Side-chain edits in a minibinder for a Ligilactobacillus salivarius protein

The target is the putative Se/S carrier protein-like domain-containing protein of Ligilactobacillus salivarius.

Target sequence: MKKQPFTMIVFNSTHAAIEASEILKNNKQVNRIVNTPGKIENGCGLSIYVNDTNIDKITEPIQSFFDDKKVKAIYSGEKEGLSRSYTLVKEI

Starting binder: SRKSKEILKLLDELVEKLAKGEDIGKTIDQIMKIAEKNSKASYVKPLLRALRVLREMVENGEDPVISAKQMREFRDETEEDIKKSEKENQ

The two are predicted to dock like this:
């Protein structure tokens, strides 16, 4: 089984998630917007999925979203086949 | 404005089609065409970004019923942005 770690950033609004995704793409960080999984509650319903684990590098271009409380939480995750697990890293 | 009212009407249509699992490509194209003609309005760039994101989410297999709920929230936020923009221009 191939285990693939990932980072998930949960946002407080749909506008925030979409804007942050564009900023990350402009900074060469591959990412995609997903509906926040039902296992992860309390947020705007949109999250950013990144197939990378370097959280400091990923979040540096959008630090203002943390300062402004537009990010709700950061999760570390692991994908194995169709299964995904999530571990809360930080709650803002 | 008449363009912004038409965009909101089409966004409502988009949400309904998405919730039913219907094809949304033509509706997205209609909204983008109208929005690009009003490109100086502050709500337009975020709207165009959101429509591109929605297209990607559908292509990536995101649940359309859940996605419709998110698009309804975006539609309501867009309406508020339009009201704010038009008040500032009075």
């Amino acid at each position: 089984m191939k285990k693939q770690p990932f980072t998930m950033i949960v946002f407080n609004s749909t506008h925030a998630a979409i804007e942050a995704s564009e900023i990350l793409k402009n900074n060469k960080q591959v990412n995609r917007i997903v509906n926040t999984p039902g296992k992860i509650e309390n947020g705007c319903g949109l999250s950013i999925y990144v197939n990378d684990t370097n959280i400091d590098k990923i979040t540096e271009p959008i630090q203002s979203f943390f300062d402004d409380k537009k990010v709700k939480a950061i999760y570390s995750g692991e994908k194995e086949g169709l299964s995904r697990s999530y571990t809360l890293v930080k709650e803002i | 404005s008449r363009k912004s009212k038409e965009i909101l009407k089409l966004l409502d249509e988009l949400v309904e089609k998405l919730a039913k699992g219907e094809d949304i490509g033509k509706t997205i194209d209609q909204i983008m065409k109208i929005a690009e003609k009003n490109s100086k309005a502050s709500y337009v760039k975020p709207l165009l970004r959101a429509l591109r994101v929605l297209r990607e989410m559908v292509e990536n297999g995101e649940d359309p019923v859940i996605s419709a709920k998110q698009m309804r929230e975006f539609r309501d936020e867009t309406e508020e942005d339009i009201k704010k923009s038009e008040k500032e221009n009075q």

All structures here are predicted, and every effect on binding is a computed judgment of the modelled interface, not a measurement.

The first mutant combines R49E and E77Y. In the starting binder, R49 lies against target I18 and E22, while E77 hydrogen-bonds to target T14 and H15. Predicted binding is greatly reduced, and the mutant cannot be placed reliably on the target. A negative charge near E22 and a bulky ring near H15 are both plausible causes.

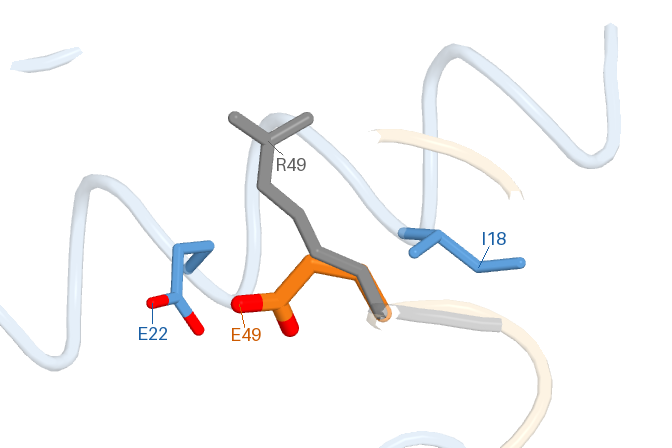
R49E, overlaid on the starting pose near target I18 and E22, with the old side chain gray, the new one orange and target residues blue. Throughout, dashed lines are the polar contacts of just the one model drawn; only those that persist from model to model count as bonds in the text.

Q70N shortens a glutamine in binder helix 4 that rests against target G45 and L46. The mutant scores far above the start and becomes the best design so far. N70 keeps those contacts and adds hydrogen bonds to target N35 and the G45 backbone. Further along the helix, F74 reaches target I18, and E77 and D81 form new hydrogen bonds with target H15. The repositioned amide probably suits the target's loop and lets the helix settle.

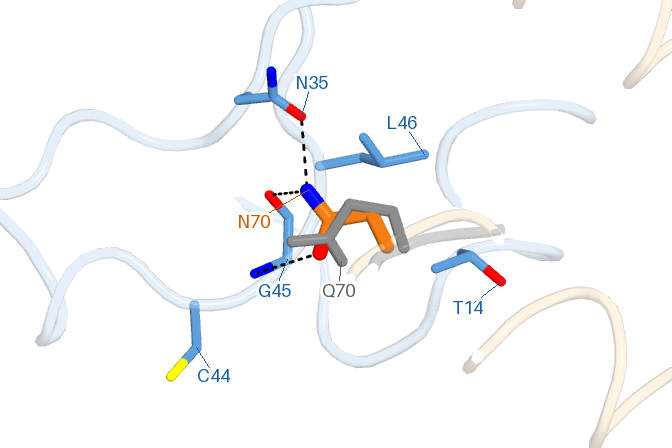
Q70N with target T14, N35, C44, G45 and L46.

E62D shortens a binder loop residue that touches target V34 and hydrogen-bonds to N35, including its backbone. Predicted binding is reduced. D62 only grazes this strand, suggesting that aspartate is too short to make the same bonds.

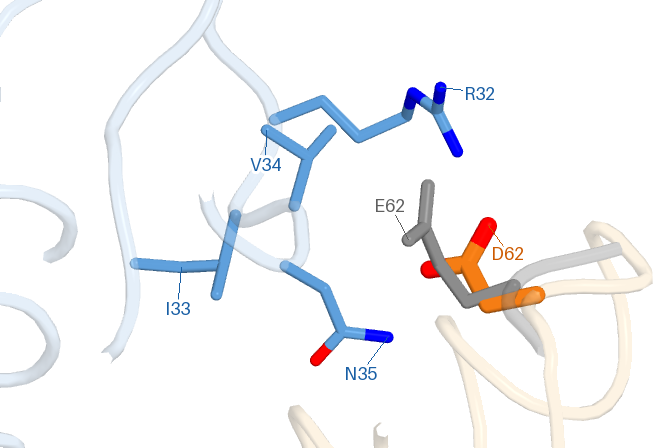
E62D beside target R32 through N35.

P46R replaces a proline in binder helix 3 that just brushes target H15. The mutant scores level with the best design so far and is not kept. R46 makes fuller contact with H15, but this apparently adds little.

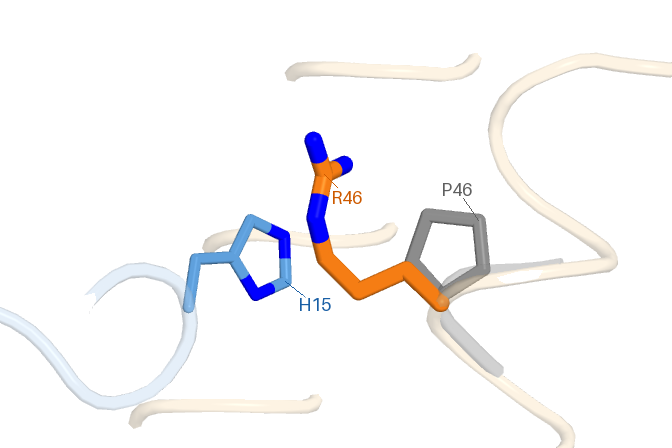
P46R beside target H15.

In binder helix 3, V53Y replaces a valine seated against target I18 and I33. Predicted binding is sharply reduced. The tyrosine retains both partners, reaches target S21 and K25, and hydrogen-bonds to E22. The wider contact does not explain the loss, though the large ring may crowd a site better suited to valine.

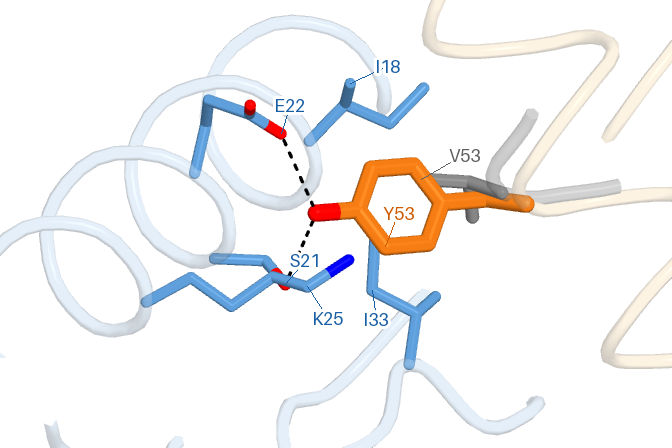
V53Y among target I18, S21, E22, K25 and I33.

I66F and F74L are tested together. Binder loop residue I66 touches target N35, and F74 in helix 4 lies against target H15 and I18. The pair scores far below the best design so far. F66 still meets N35, but L74 only skims target T14 and H15. Losing the aromatic face against H15 is a likely cost, although I66F may contribute.

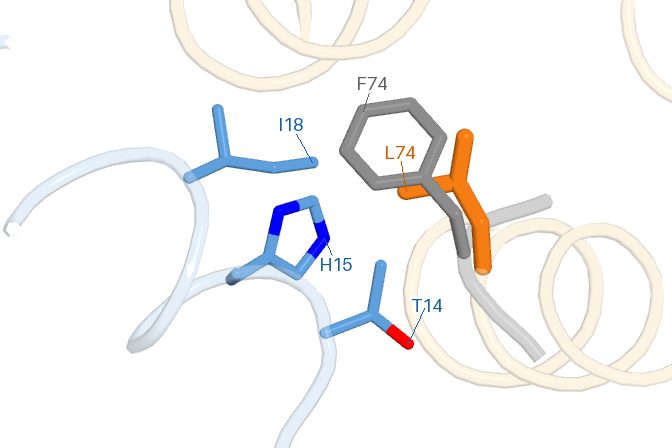
F74L near target T14, H15 and I18.

A50S and R52Q both alter binder helix 3, where A50 lightly touches target I18 and R52 has no lasting partner on the target. Together they reduce predicted binding substantially. The new residues contact the target as little as the old, though binder F74 loses I18. A hydroxyl beside a hydrophobic residue could be unfavorable, as could removing a positive charge near target E22, but the contacts do not settle the cause.

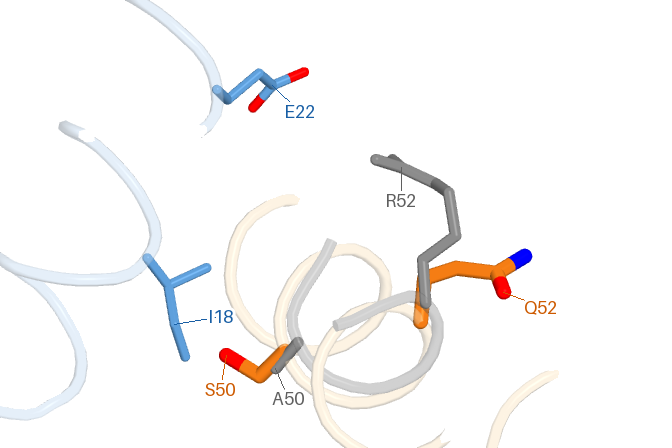
A50S and R52Q with target I18 and E22.

Another helix 3 mutant pairs M57L with N60K. Binder M57 nestles against target I33, V34 and L46, while N60 grazes target R32. It scores far below the best design so far, and its placement on the target is uncertain. Branched leucine may fit less well than flexible methionine, or lysine may repel R32.

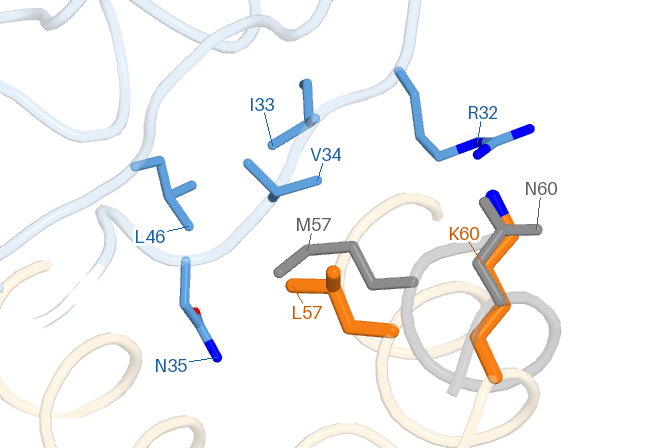
M57L and N60K with target R32 through N35 and L46.

E77D shortens the helix 4 glutamate that hydrogen-bonds to target T14 and H15. Predicted binding is essentially unchanged, and the edit is set aside. D77 still touches H15 but loses the hydrogen bonds, and binder D81 also loses its bond to H15. These bonds therefore seem dispensable in this design.

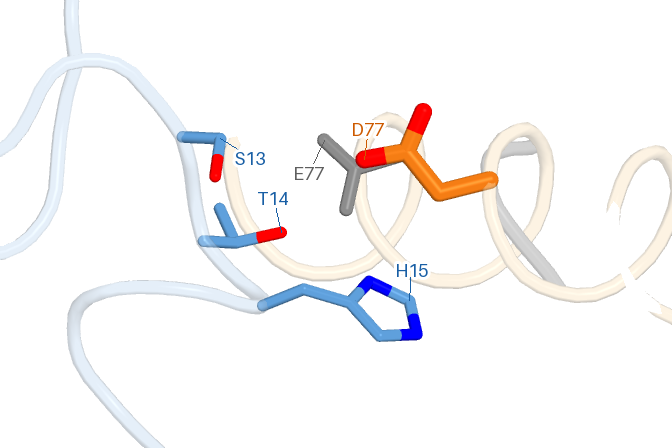
E77D beside target S13, T14 and H15.

V53A and M57F shrink one binder side chain and enlarge its neighbor. V53 contacts target I18 and I33, and M57 contacts target I33, V34 and L46. The result is a large reduction in predicted binding. A53 loses I18, while F57 keeps the methionine's partners and adds target N35. Binder E56 loses its salt bridge to target K25, and binder E62 loses target V34 and the N35 backbone. The altered hydrophobic shape probably disturbs the surrounding contacts, though neither edit can be singled out.

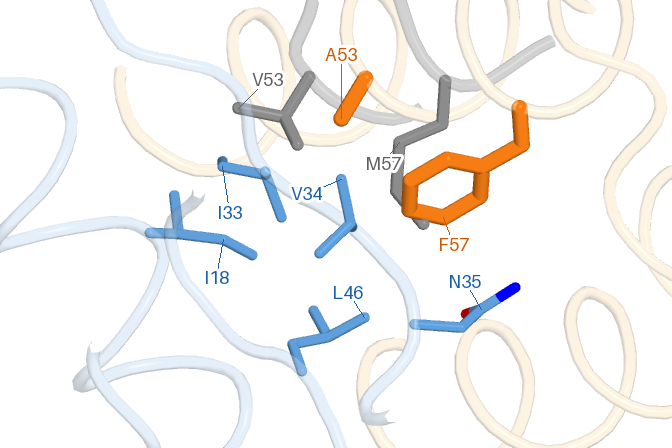
V53A and M57F with target I18, I33, V34, N35 and L46.

S67R and E73R introduce arginines into the binder's loop and helix 4. S67 hydrogen-bonds to target N35, whereas E73 only brushes target T14. This mutant scores far below the best design so far. R67 finds no stable partner, R73 bonds to the target N12 backbone, and the binder moves. Its R49 gains a salt bridge to target E22, but its E56 loses target K25 and its E62 loses target V34 and the N35 backbone. The long side chains may favor a poorer seating.

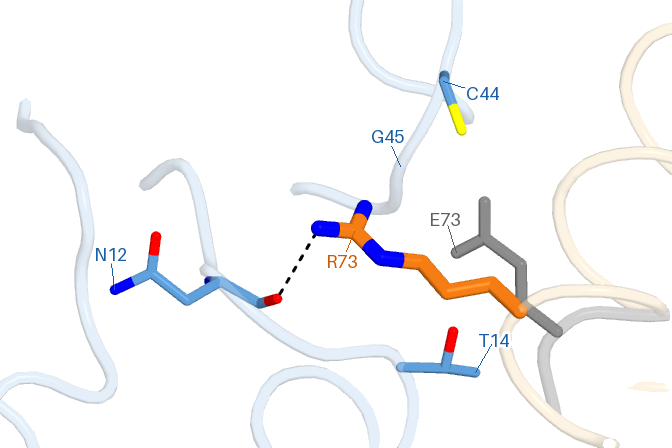
E73R near target N12, T14, C44 and G45.

N70S trims the binder asparagine that hydrogen-bonds to target N35 and the G45 backbone and touches G45 and L46. Predicted binding is improved, making this the best design so far. Serine preserves the hydrogen bonds and the L46 contact. Binder E73 now bonds to the G45 backbone too, and binder E77 gains target S13 and the T14 backbone, although binder M57 loses target V34. The hydroxyl plausibly does the amide's job while leaving neighbors room to engage.

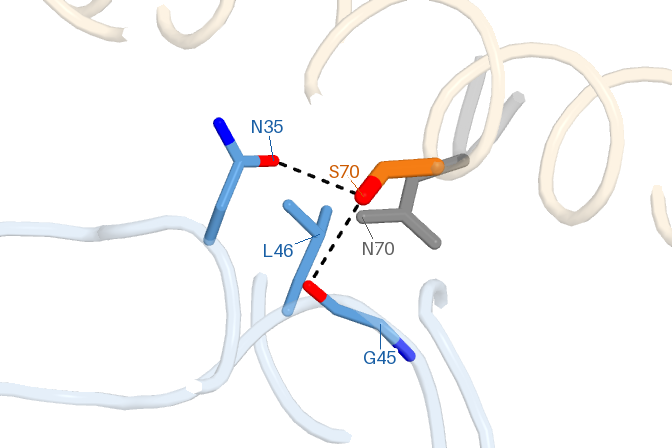
N70S with target N35, G45 and L46.

P64N replaces a binder loop proline that makes no persistent contact with the target. The mutant scores below the best design so far. N64 also stays clear, yet contacts rearrange around it. Binder V53, M57 and E62 lose target I33, L46 and V34, respectively, while binder V53, L54 and V65 gain target E22, I18 and N35. Proline's rigidity may help shape the loop.

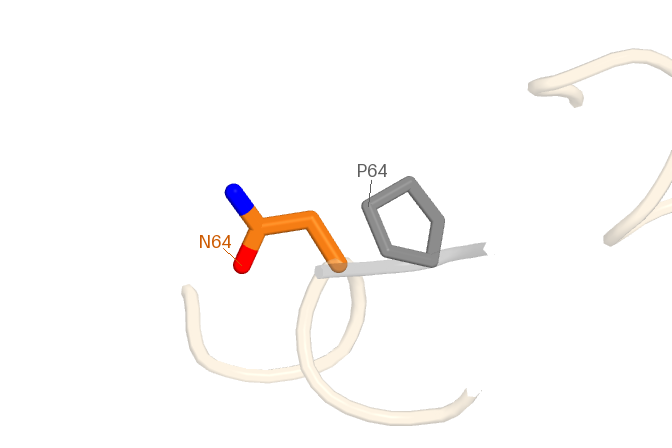
P64N, with the earlier binder overlaid on the new pose and no target residue near enough to draw.

E86K reverses a charge in binder helix 4, at a position that does not engage the target. No real change in predicted binding follows, and E86 is retained. The lysine likewise has no partner, probably because it lies too far from the interface.

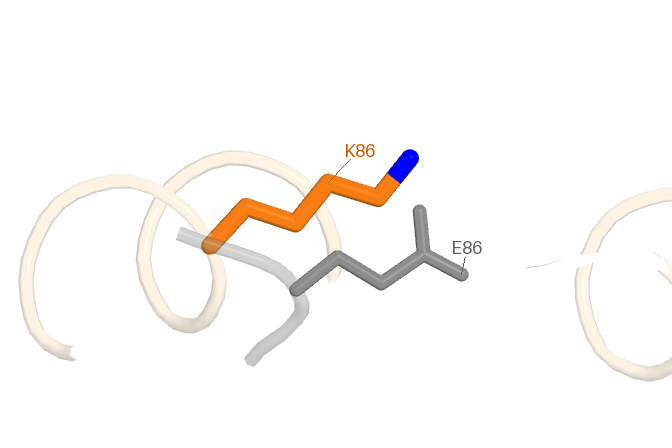
E86K, with no target residue near enough to draw.

R49Q is combined with D81E. Binder R49 rests against target E22, and binder D81 hydrogen-bonds to target H15. Predicted binding is strongly reduced. Q49 still touches E22, but E81 loses H15. Since the H15 bond also disappears with E77D at no evident cost, the missing positive charge near E22 is the likelier cause. That fits the R49E mutant, although neither isolates position 49.

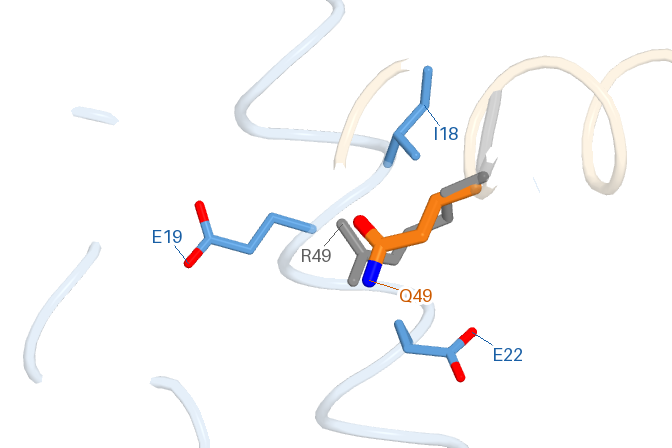
R49Q near target I18, E19 and E22.

D63E lengthens a binder loop aspartate that grazes target N35. It scores far below the best design so far. E63 has no consistent target contact, and binder V53, M57 and E62 again lose target I33, L46 and V34. Binder A50 and L54 gain target I18, and V53 gains target E22. An effect on loop shape is possible, but these changes do not explain so large a drop.

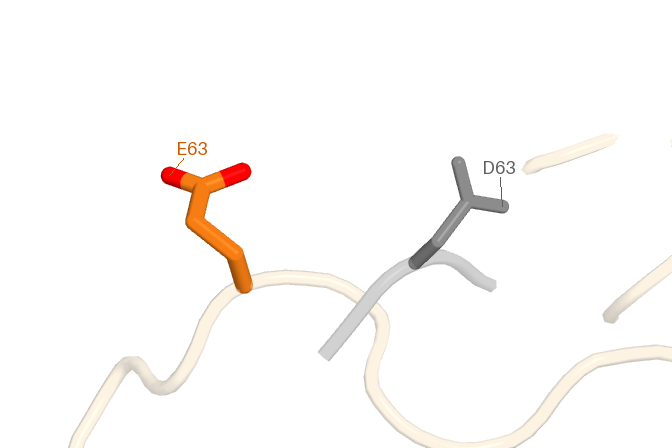
D63E, with the earlier binder overlaid on the new pose and no target residue near enough to draw.

D63L and S70H come together. Binder D63 lightly touches target N35, while binder S70 hydrogen-bonds to N35 and the G45 backbone and contacts target L46. Predicted binding is improved, and both edits are kept. The binder reseats, with L63 off the target and H70 bonding to the target C44 backbone while still touching L46. Binder R49 gains target I23 and a salt bridge to E19. The contacts lost with P64N and D63E are lost here too, so they seem replaceable. The new polar pairings may account for the gain, but neither edit can take sole credit.

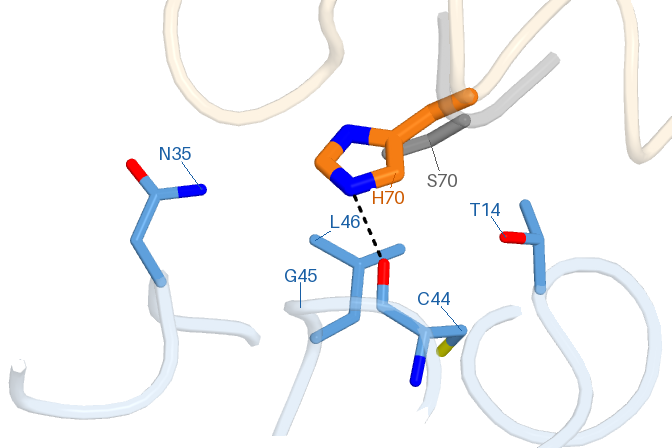
S70H, with the earlier binder overlaid on the new pose, near target T14, N35, C44, G45 and L46.

This design is the best overall. It differs from the start by D63L and Q70H, scores far above it, and has a confidently predicted interface.

Final binder: SRKSKEILKLLDELVEKLAKGEDIGKTIDQIMKIAEKNSKASYVKPLLRALRVLREMVENGELPVISAKHMREFRDETEEDIKKSEKENQ

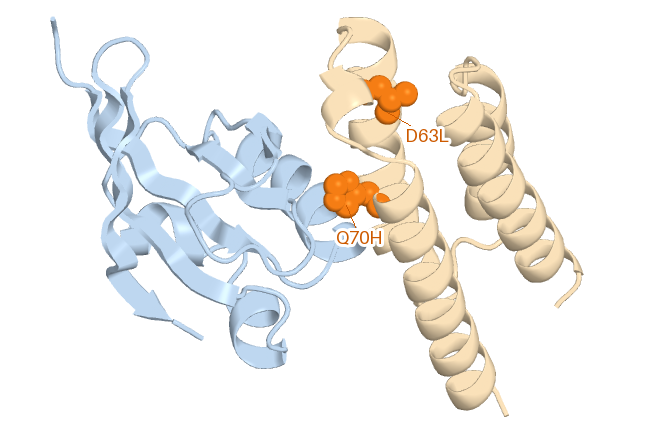
The final complex, with the target pale blue, the binder pale orange and side chains that differ from the start as orange spheres.

For this target, the predictions favor a hydrophobic center bordered by polar contacts. Binder A50, V53, L54 and I66 gather around target I18, M57 and V65 cover target I33, and aromatic F74 meets target H15. Valine at binder position 53 and flexible methionine at 57 appear to suit this surface, as mutants that reshape them score far lower.

At binder position 70, the predictions favor a polar side chain that hydrogen-bonds to the target backbone at C44 or G45 while touching L46. Asparagine, serine and histidine all do so, although histidine is seen only alongside D63L. Charges should complement the target's helix, with binder R49 and R52 facing target E19 and E22, and binder E56 facing target K25. Binder E73 and E77 supply hydrogen bonds around target S13 to H15, though E77D is tolerated.

The predictions argue against a bulky ring at binder position 53 and, less certainly, against removing the positive charge at 49 or the ring at 74, or adding arginines at 67 and 73 together. The binder loop also needs care, since E62D, D63E and P64N each reduce predicted binding, even though the latter two positions hardly touch the target.